The target is a DUF4267 domain-containing protein from bacteria.

Target sequence: MSFALSRLMSTATATYGVYALANPRHLGTAVDAKHAEDYDLLAQIFGVRDLAISSFGVTGRSEHTVATAMRIRIICDVGDAVLLSARARDDEARAMVLGVTLGWAALNFLALRLDRRRAKRG

Starting antibody Fv, numbered sequentially along each chain: VH: QVQLVQSGAEVKKPGASVKVSCKASGYGIILSFIHWVRQAPGQGLEWMGYIFFLNGPTKYAQNFQDRVTMTRDTSISTAYMELSRLRSDDTAVYYCARPDLVYPPSLMHYWGQGTTVTVSS VL: DIVMSQSPSSLSASVGDRVTITCKSSQSLFHEQYDANRLAWYQQKPGKSPKLLIYWADTRASGVPDRFSGSGSGTDFTLTISSLQPEDFATYYCQQHYRGRTFGQGTKLEIK

A model of the two together, with the target as the first chain:
Amino acid sequence: MSFALSRLMSTATATYGVYALANPRHLGTAVDAKHAEDYDLLAQIFGVRDLAISSFGVTGRSEHTVATAMRIRIICDVGDAVLLSARARDDEARAMVLGVTLGWAALNFLALRLDRRRAKRG
Amino acid sequence: QVQLVQSGAEVKKPGASVKVSCKASGYGIILSFIHWVRQAPGQGLEWMGYIFFLNGPTKYAQNFQDRVTMTRDTSISTAYMELSRLRSDDTAVYYCARPDLVYPPSLMHYWGQGTTVTVSS
Amino acid sequence: DIVMSQSPSSLSASVGDRVTITCKSSQSLFHEQYDANRLAWYQQKPGKSPKLLIYWADTRASGVPDRFSGSGSGTDFTLTISSLQPEDFATYYCQQHYRGRTFGQGTKLEIK
């Protein structure tokens, strides 16, 4: 299966997307717990975005399609890191947001890099 | 069913180091800030610092900054606090604590049972 | 460093009494960006680990009885127990979580 690591990461992102739609309160709880409900719509928008991107990463028929989905995912992770960290209400919330978003970006980047190395050899 | 279980009591001599462990169980451990708080006999609570379990960032209270090291091992869900160059006034009960994920991560909702460290000649 | 001062240091009261414990910080704990005071209250019974009662100065933690309430803003904060019960014998600590963490020295509440 070509780009197996990228497809695995896309499956994980899709799972988060479903979770964000079903349980949107988690986002506000992490970022601004006192006003957590104000973030419910944003979490659901993130869920839709993540499902849309990950569908191409999971089911893409070409390596180009899967790689493009992964690059877009990484940009979203970095953008989320910047925007959500700016809204975090304390140093600990900011650390959590940065750790999760940038950690996910790093894992997606590594998965894509390893898949591209495997594709170059074969 | 979040639970924090700490290592057993320790007796140390001045100048030694002590390493207290805190094994976490229950949901959300990877996203937890593990705080360390101590309490000398008959005294109040004193915050020592925290470690973020996911990727290891630490923040130490200023008066412990040069003597305390906090680490964690994610494979066994365990946080550690090591205090070096022990003095007799480091005799205390040492607690680990973490937030519940439904509360702000800056808070200490779940507490371990405490570890008594005695420093005597 | 943000210094926390509690008063009184100890207090005796009867069951049913209204009890007030005060806490002062050396700096404002109000975070304008978050519209919140970064103050928490903890209860500790002899031989036990502390228990979170109040956070953000006025918000009760889950499972904390309604008789406990917090109030105040900026540098001056109050924990109130509206009708003291026998199980409320404990030491109470305020704690700032604005920058780092600092506990007050504690207030020991004894039941007459």
């Amino acid at each position: 299966m070509s780009f197996a690591l990228s497809r695995l990461m896309s499956t994980a992102t899709a799972t988060y997307g479903v979770y964000a739609l079903a349980n949107p309160r988690h986002l506000g709880t992490a970022v601004d717990a006192k006003h957590a409900e104000d973030y419910d719509l944003l979490a659901q928008i993130f869920g839709v975005r993540d499902l849309a991107i990950s569908s191409f990463g999971v089911t893409g028929r070409s390596e180009h399609t899967v790689a493009t989905a992964m690059r877009i995912r990484i940009i979203c992770d970095v953008g989320d890191a910047v925007l959500l960290s700016a809204r975090a209400r304390d140093d600990e919330a900011r650390a959590m947001v940065l750790g999760v978003t940038l950690g996910w970006a790093a894992l997606n980047f590594l998965a894509l890099r390893l898949d591209r190395r495997r594709a170059k050899r074969g | 069913q979040v639970q924090l279980v700490q290592s057993g009591a320790e007796v140390k001599k001045p100048g030694a180091s002590v390493k207290v462990s805190c094994k976490a169980s229950g949901y959300g451990i990877i996203l937890s800030f593990i705080h360390w708080v101590r309490q000398a006999p008959g005294q109040g609570l004193e915050w020592m610092g925290y470690i973020f379990f996911l990727n290891g960032p630490t923040k130490y209270a200023q008066n412990f900054q040069d003597r305390v090291t906090m680490t964690r091992d994610t494979s066994i869900s365990t946080a550690y606090m090591e205090l070096s160059r022990l003095r007799s006034d480091d005799t205390a009960v040492y607690y680990c604590a973490r937030p519940d994920l439904v509360y702000p991560p800056s808070l200490m909702h779940y507490w371990g049972q405490g570890t008594t460290v005695t420093v005597s000649s | 460093d943000i210094v926390m001062s509690q008063s009184p240091s100890s207090l005796s009261a009867s069951v049913g009494d209204r009890v007030t414990i005060t806490c002062k910080s050396s700096q404002s704990l109000f975070h304008e960006q978050y519209d919140a005071n970064r103050l928490a209250w903890y209860q500790q019974k002899p031989g036990k680990s502390p228990k979170l009662l109040i956070y953000w100065a006025d918000t009760r933690a889950s499972g904390v009885p309604d008789r406990f309430s917090g109030s105040g803003s900026g540098t001056d904060f109050t924990l109130t127990i509206s009708s003291l019960q026998p199980e409320d014998f404990a030491t109470y600590y305020c704690q700032q979580h604005y920058r780092g963490r600092t506990f007050g020295q504690g207030t020991k509440l004894e039941i007459k």

All structures and effects on binding described here are computed by a model, not measured.

## Step 1: heavy-chain P57L

The edit P57L, in CDR-H2, gives higher predicted affinity than the starting sequence. The proline has no consistent contact with the target, whereas the leucine just reaches target A95. A longer nonpolar side chain may extend the packing against this helix, although the contact is marginal. Elsewhere, light-chain Y34 loses its hydrogen bond to the backbone of target R89. The variant becomes the parent sequence.

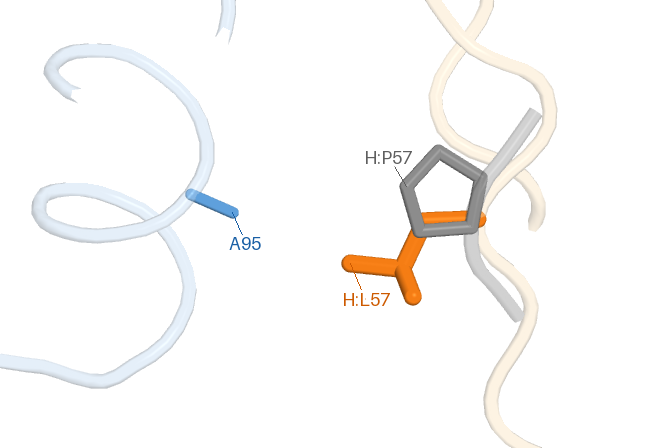
Heavy-chain P57L beside target A95, with the old side chain in gray, the new one in orange and the target residue in blue. The close-ups each come from a single predicted structure, whose polar contacts are dashed; the text goes by what most predictions agree on, which may be fewer bonds.

## Step 2: light-chain R101Y

With R101Y in CDR-L3, predicted affinity is much lower. In the parent sequence, the arginine forms a salt bridge with target E92. Tyrosine has no positive charge to offer this carboxylate, which probably accounts for the loss, but the variant cannot be placed reliably on the target. Arginine is retained.

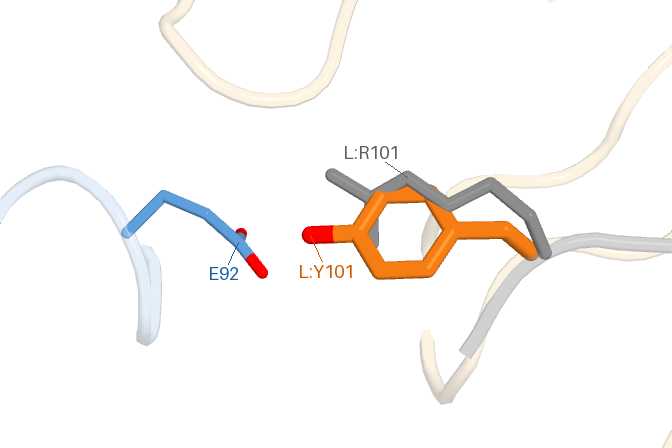
Light-chain R101Y, superimposed on the parent pose, with target E92.

## Step 3: heavy-chain F52H

F52H, in CDR-H2, is predicted to be strongly deleterious. The phenylalanine lies against target A95 and M96, a nonpolar patch on the helix. Histidine is also aromatic, but it is smaller and more polar, so it is presumably a poor match for that surface. No dependable bound structure emerges for the variant, and the edit is discarded.

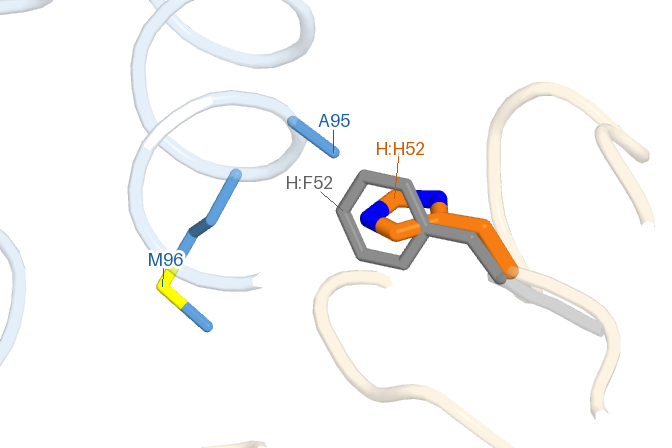
Heavy-chain F52H, overlaid on the parent pose, with target A95 and M96.

## Step 4: heavy-chain P104A

In CDR-H3, P104A lowers predicted affinity. The proline rests on target A33, while the alanine only grazes target T29 and A33. Neighboring residues gain contacts: the backbone of heavy-chain V102 hydrogen-bonds to target T29, and heavy-chain S106 packs against target E92. This mixture of gains and losses does not clearly explain the outcome. The parent sequence is unchanged.

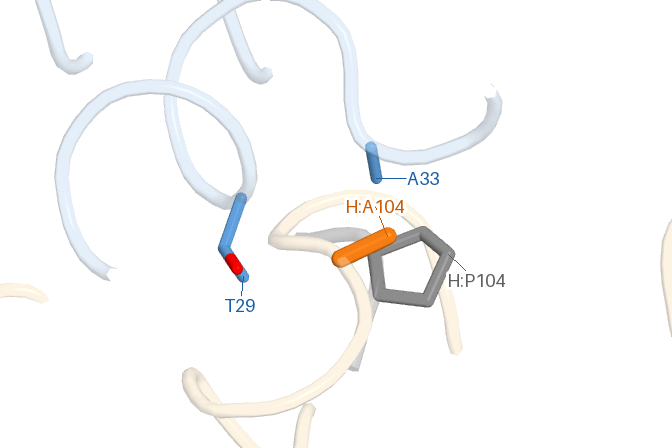
Heavy-chain P104A with target T29 and A33.

## Step 5: heavy-chain F33K

Predicted affinity is far lower after the CDR-H1 edit F33K. The parent's aromatic ring covers target E92, A95 and M96. Lysine might seem a natural partner for the glutamate, but it replaces a broad nonpolar face with a flexible, charged chain. Lost packing is a likely cause, though the variant's binding geometry is too uncertain to confirm it. Phenylalanine stays.

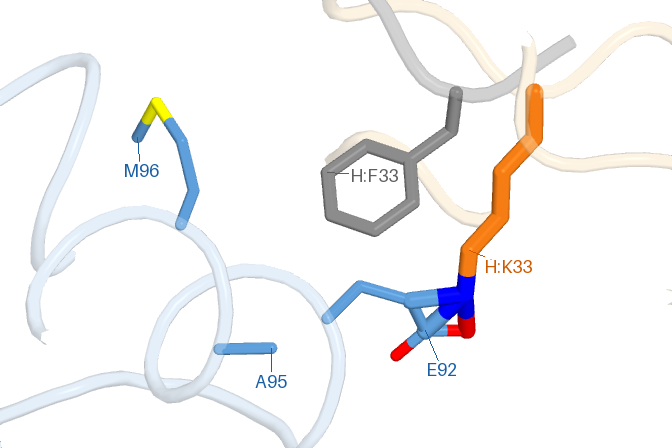
Heavy-chain F33K with target E92, A95 and M96.

## Step 6: light-chain Y34K

The CDR-L1 edit Y34K is predicted to be deleterious. Tyrosine packs against R89 and D90 in a target loop. Lysine keeps the contact with target R89 and adds a hydrogen bond to its backbone, but no longer lies against D90. The new bond apparently fails to compensate for the reduced packing, and the edit is not carried forward.

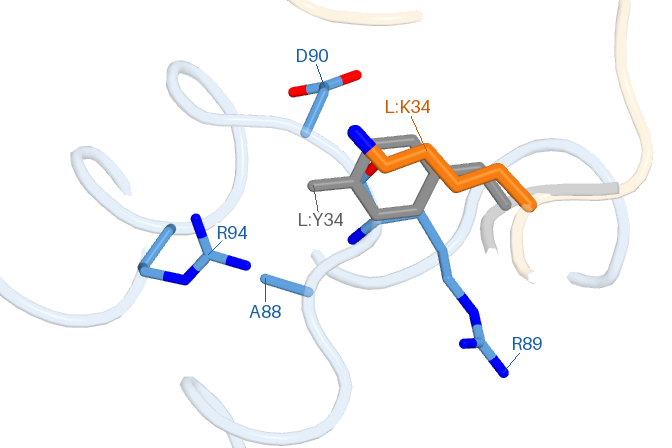
Light-chain Y34K with target A88, R89, D90 and R94.

## Step 7: light-chain Y34F

Y34F, which removes only the hydroxyl group at the same position, also gives lower predicted affinity. Like lysine, phenylalanine stays against target R89 and loses the contact with D90. The shared pattern suggests that reaching across this stretch of loop matters in the current parent sequence, and that an aromatic ring alone is not enough. Tyrosine is kept.

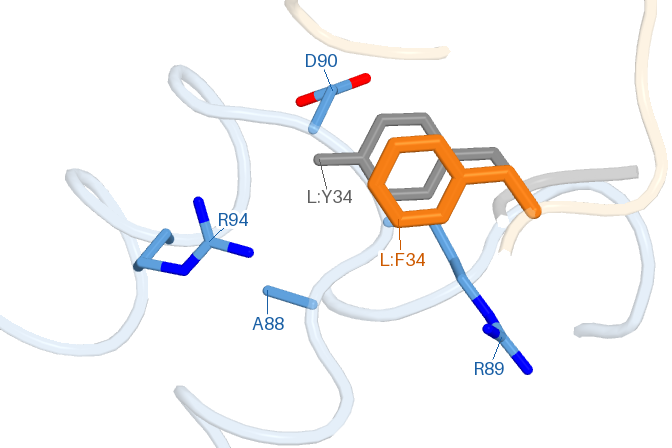
Light-chain Y34F with target A88, R89, D90 and R94.

## Step 8: heavy-chain S106K

Introducing S106K into CDR-H3 makes predicted affinity much lower. The serine makes only glancing contact with target D90 and E92, both acidic and so plausible partners for a lysine. Yet the variant has no reliable predicted binding mode. There may be too little room for a long side chain here, whatever its charge. The edit is dropped.

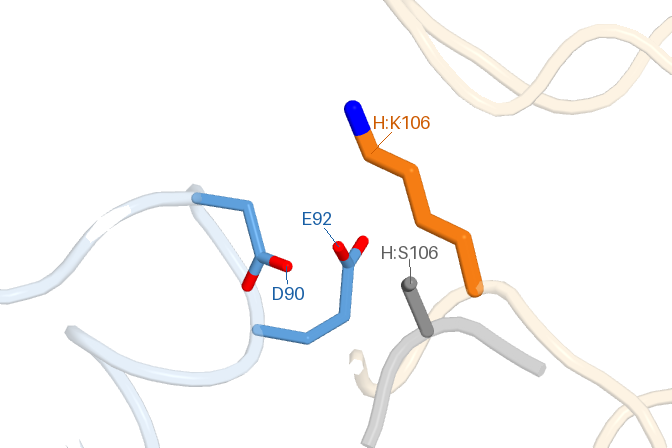
Heavy-chain S106K, placed on the parent pose, with target D90 and E92.

## Step 9: heavy-chain P105A

The CDR-H3 variant P105A has lower predicted affinity than the parent sequence. Proline fits against E92, A93 and M96 on the target helix, whereas alanine retains only the contact with E92. The ring therefore seems to supply packing that a methyl group cannot, and it may also help to hold the loop in shape. Proline remains.

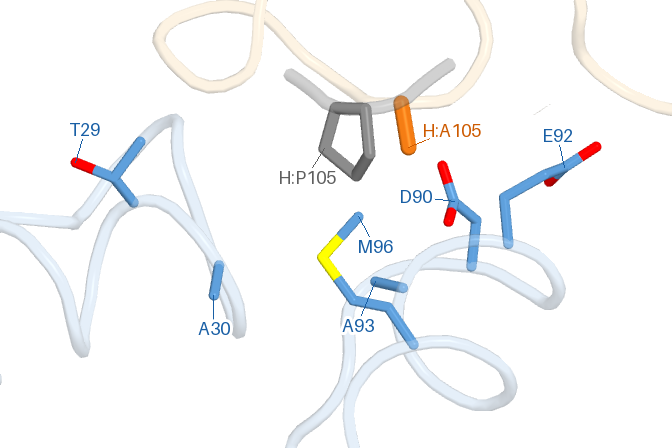
Heavy-chain P105A with target T29, A30, D90, E92, A93 and M96.

## Step 10: heavy-chain P105I

At the same position, P105I is predicted to be severely deleterious. If proline's contacts with target E92, A93 and M96 required only nonpolar bulk, isoleucine might replace them. Instead, no convincing complex is obtained. Taken with the alanine result, this points to a need for proline's compact shape or its backbone constraint. The parent sequence stands.

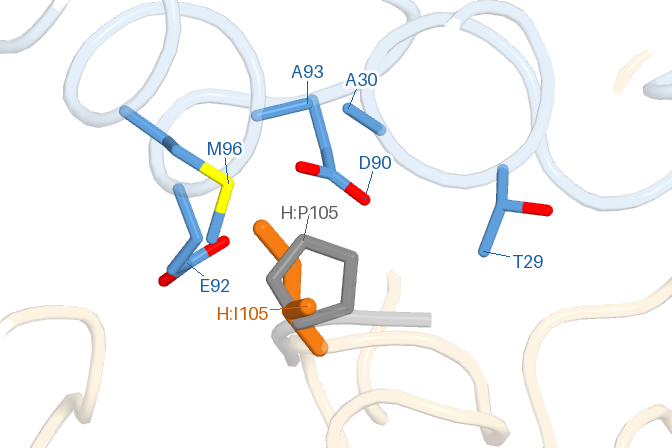
Heavy-chain P105I with target T29, A30, D90, E92, A93 and M96.

## Step 11: heavy-chain P104G

With P104G in CDR-H3, predicted affinity is much higher. Glycine gives up proline's packing against target A33 and only brushes T29 and A33. Alanine makes the same light contacts in step 4 with the opposite outcome, so the contacts do not explain the gain. One possibility is that glycine allows a backbone conformation unfavorable to both proline and alanine. The parent sequence now carries heavy-chain P57L/P104G.

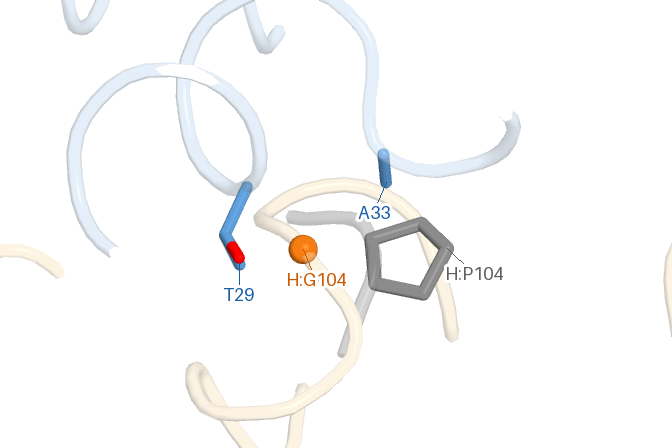
Heavy-chain P104G with target T29 and A33.

## Step 12: heavy-chain F33L

F33L, in CDR-H1, sharply lowers predicted affinity. In the current parent sequence, phenylalanine packs against target E92 and A95. Leucine reaches only E92, and heavy-chain Y50 loses its hydrogen bond to that glutamate. New packing of heavy-chain L31 on target M96 and heavy-chain P105 on target A30 does not offset these losses. Since both lysine and leucine fare poorly, the position appears to need the broad, flat ring as well as nonpolar character. The edit is rejected.

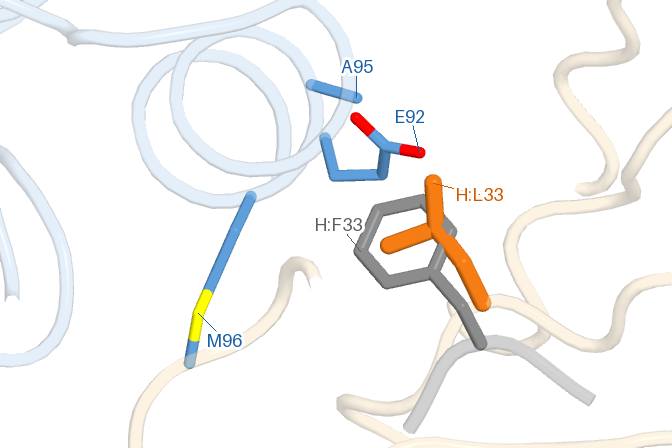
Heavy-chain F33L with target E92, A95 and M96.

## Step 13: light-chain R38D

The charge reversal R38D, in CDR-L1, is predicted to be beneficial. Arginine hydrogen-bonds to the backbone of target R89 and forms a salt bridge with target D90. Aspartate instead forms a salt bridge with the R89 side chain. Light-chain Y34 also gains hydrogen bonds to the backbone of target R87 and A88, along with packing on A88. Because the target loop has opposite charges side by side, either sign finds a partner; the advantage of aspartate may lie partly in the closer fit of the nearby tyrosine. The edit joins the parent sequence.

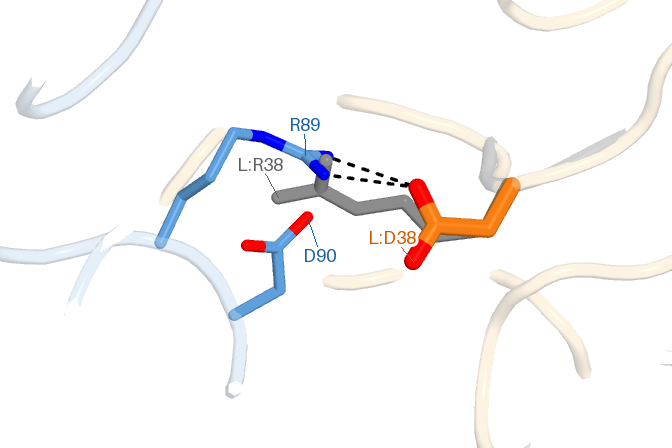
Light-chain R38D with target R89 and D90.

## Step 14: light-chain Y34D

Y34D, in CDR-L1, is predicted to be roughly neutral. Tyrosine now packs against target D32, R87, A88 and R89, with hydrogen bonds to the backbone of R87 and A88. Aspartate loses those bonds and contacts target D32, H35 and R89, forming a salt bridge with R89 but bringing its negative charge close to that of D32. In addition, light-chain H31 gains packing on target R89, and light-chain A36 on target K34.

The gains and losses seem to cancel. The parent sequence has changed since steps 6 and 7, so this is not a direct comparison with lysine or phenylalanine. Tyrosine is retained.

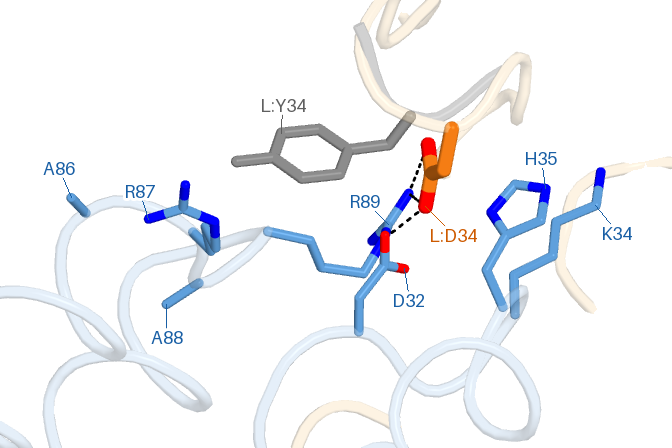
Light-chain Y34D with target D32, K34, H35 and A86 through R89.

## Step 15: heavy-chain Y50H

Predicted affinity is lower with the CDR-H2 edit Y50H. Both tyrosine and histidine pack against target E92 and hydrogen-bond to it, so the kinds of contact do not account for the difference. The shorter histidine may make them with less favorable geometry. The edit is not adopted.

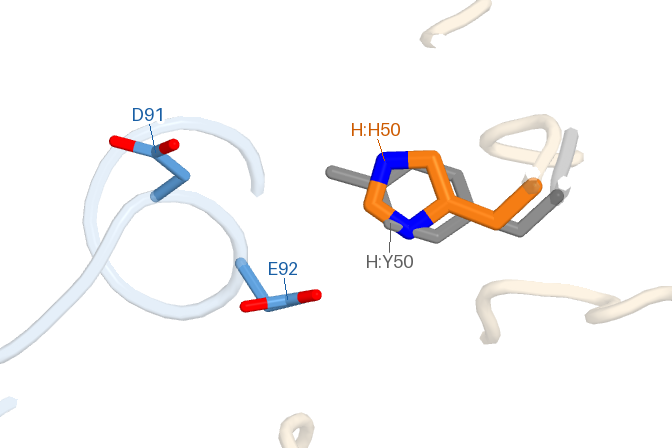
Heavy-chain Y50H with target D91 and E92.

## Step 16: heavy-chain Y103D

In CDR-H3, Y103D leaves predicted affinity about the same. Tyrosine and aspartate each make only faint contact with target T29 and A33. Tolerance of so large a change in size and charge suggests that this side chain contributes little to the interface. The parent sequence is kept.

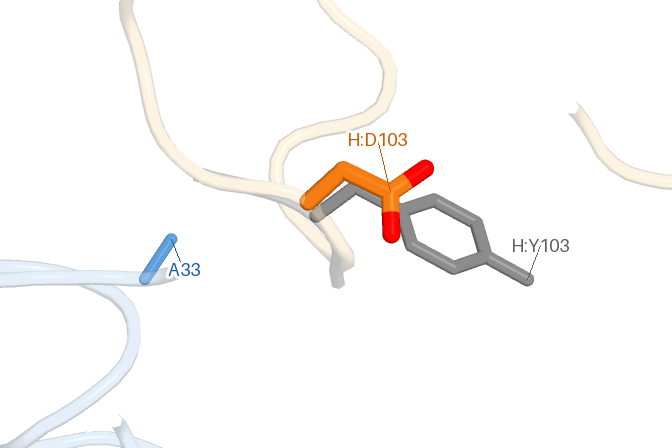
Heavy-chain Y103D with target A33.

## The resulting design

The best design in the series combines heavy-chain P57L/P104G with light-chain R38D. Its predicted affinity is much higher than that of the starting sequence, and its interface is modelled with confidence.

Final sequence: VH: QVQLVQSGAEVKKPGASVKVSCKASGYGIILSFIHWVRQAPGQGLEWMGYIFFLNGLTKYAQNFQDRVTMTRDTSISTAYMELSRLRSDDTAVYYCARPDLVYGPSLMHYWGQGTTVTVSS VL: DIVMSQSPSSLSASVGDRVTITCKSSQSLFHEQYDANDLAWYQQKPGKSPKLLIYWADTRASGVPDRFSGSGSGTDFTLTISSLQPEDFATYYCQQHYRGRTFGQGTKLEIK

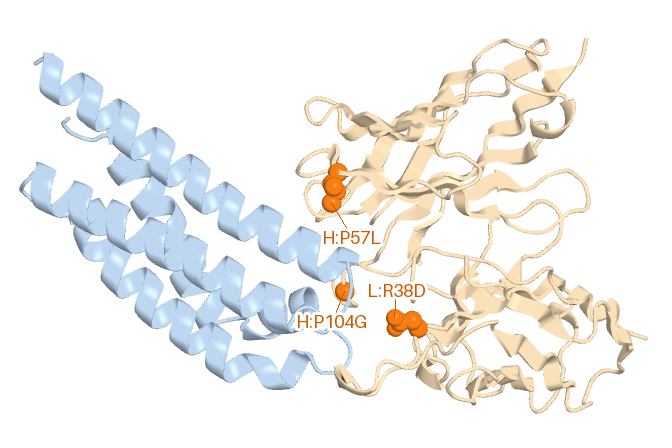
The final complex, with the target in pale blue, the binder in pale orange and the side chains that differ from the start as orange spheres.

The predictions favor a binder centered on the target helix that carries E92, A95 and M96. Target E92 is best met by a positive charge at light-chain R101 and a hydrogen-bonding tyrosine at heavy-chain Y50. The adjoining surface favors nonpolar aromatic rings at heavy-chain F33 and F52 and a compact proline at heavy-chain P105, with leucine preferred to proline at heavy-chain position 57. Heavy-chain L54 packs against target G99 and V100, and heavy-chain K59 pairs with target D91, although neither is tested by an edit.

At the target loop containing R89 and D90, the predictions favor aspartate at light-chain position 38 to pair with R89, and the small heavy-chain S106, which hydrogen-bonds to D90 in the final model. In that setting, light-chain position 34 accepts tyrosine or aspartate. Near target T29 and A33, glycine is strongly preferred at heavy-chain position 104, while its neighbor at 103 appears permissive.

The changes predicted to cost most, and so best avoided, are replacing either heavy-chain F33 or F52 with a smaller or more polar side chain, removing the charge of light-chain R101, and putting a larger side chain at heavy-chain position 105 or 106. An acidic target residue nearby is not in itself a reason to introduce lysine.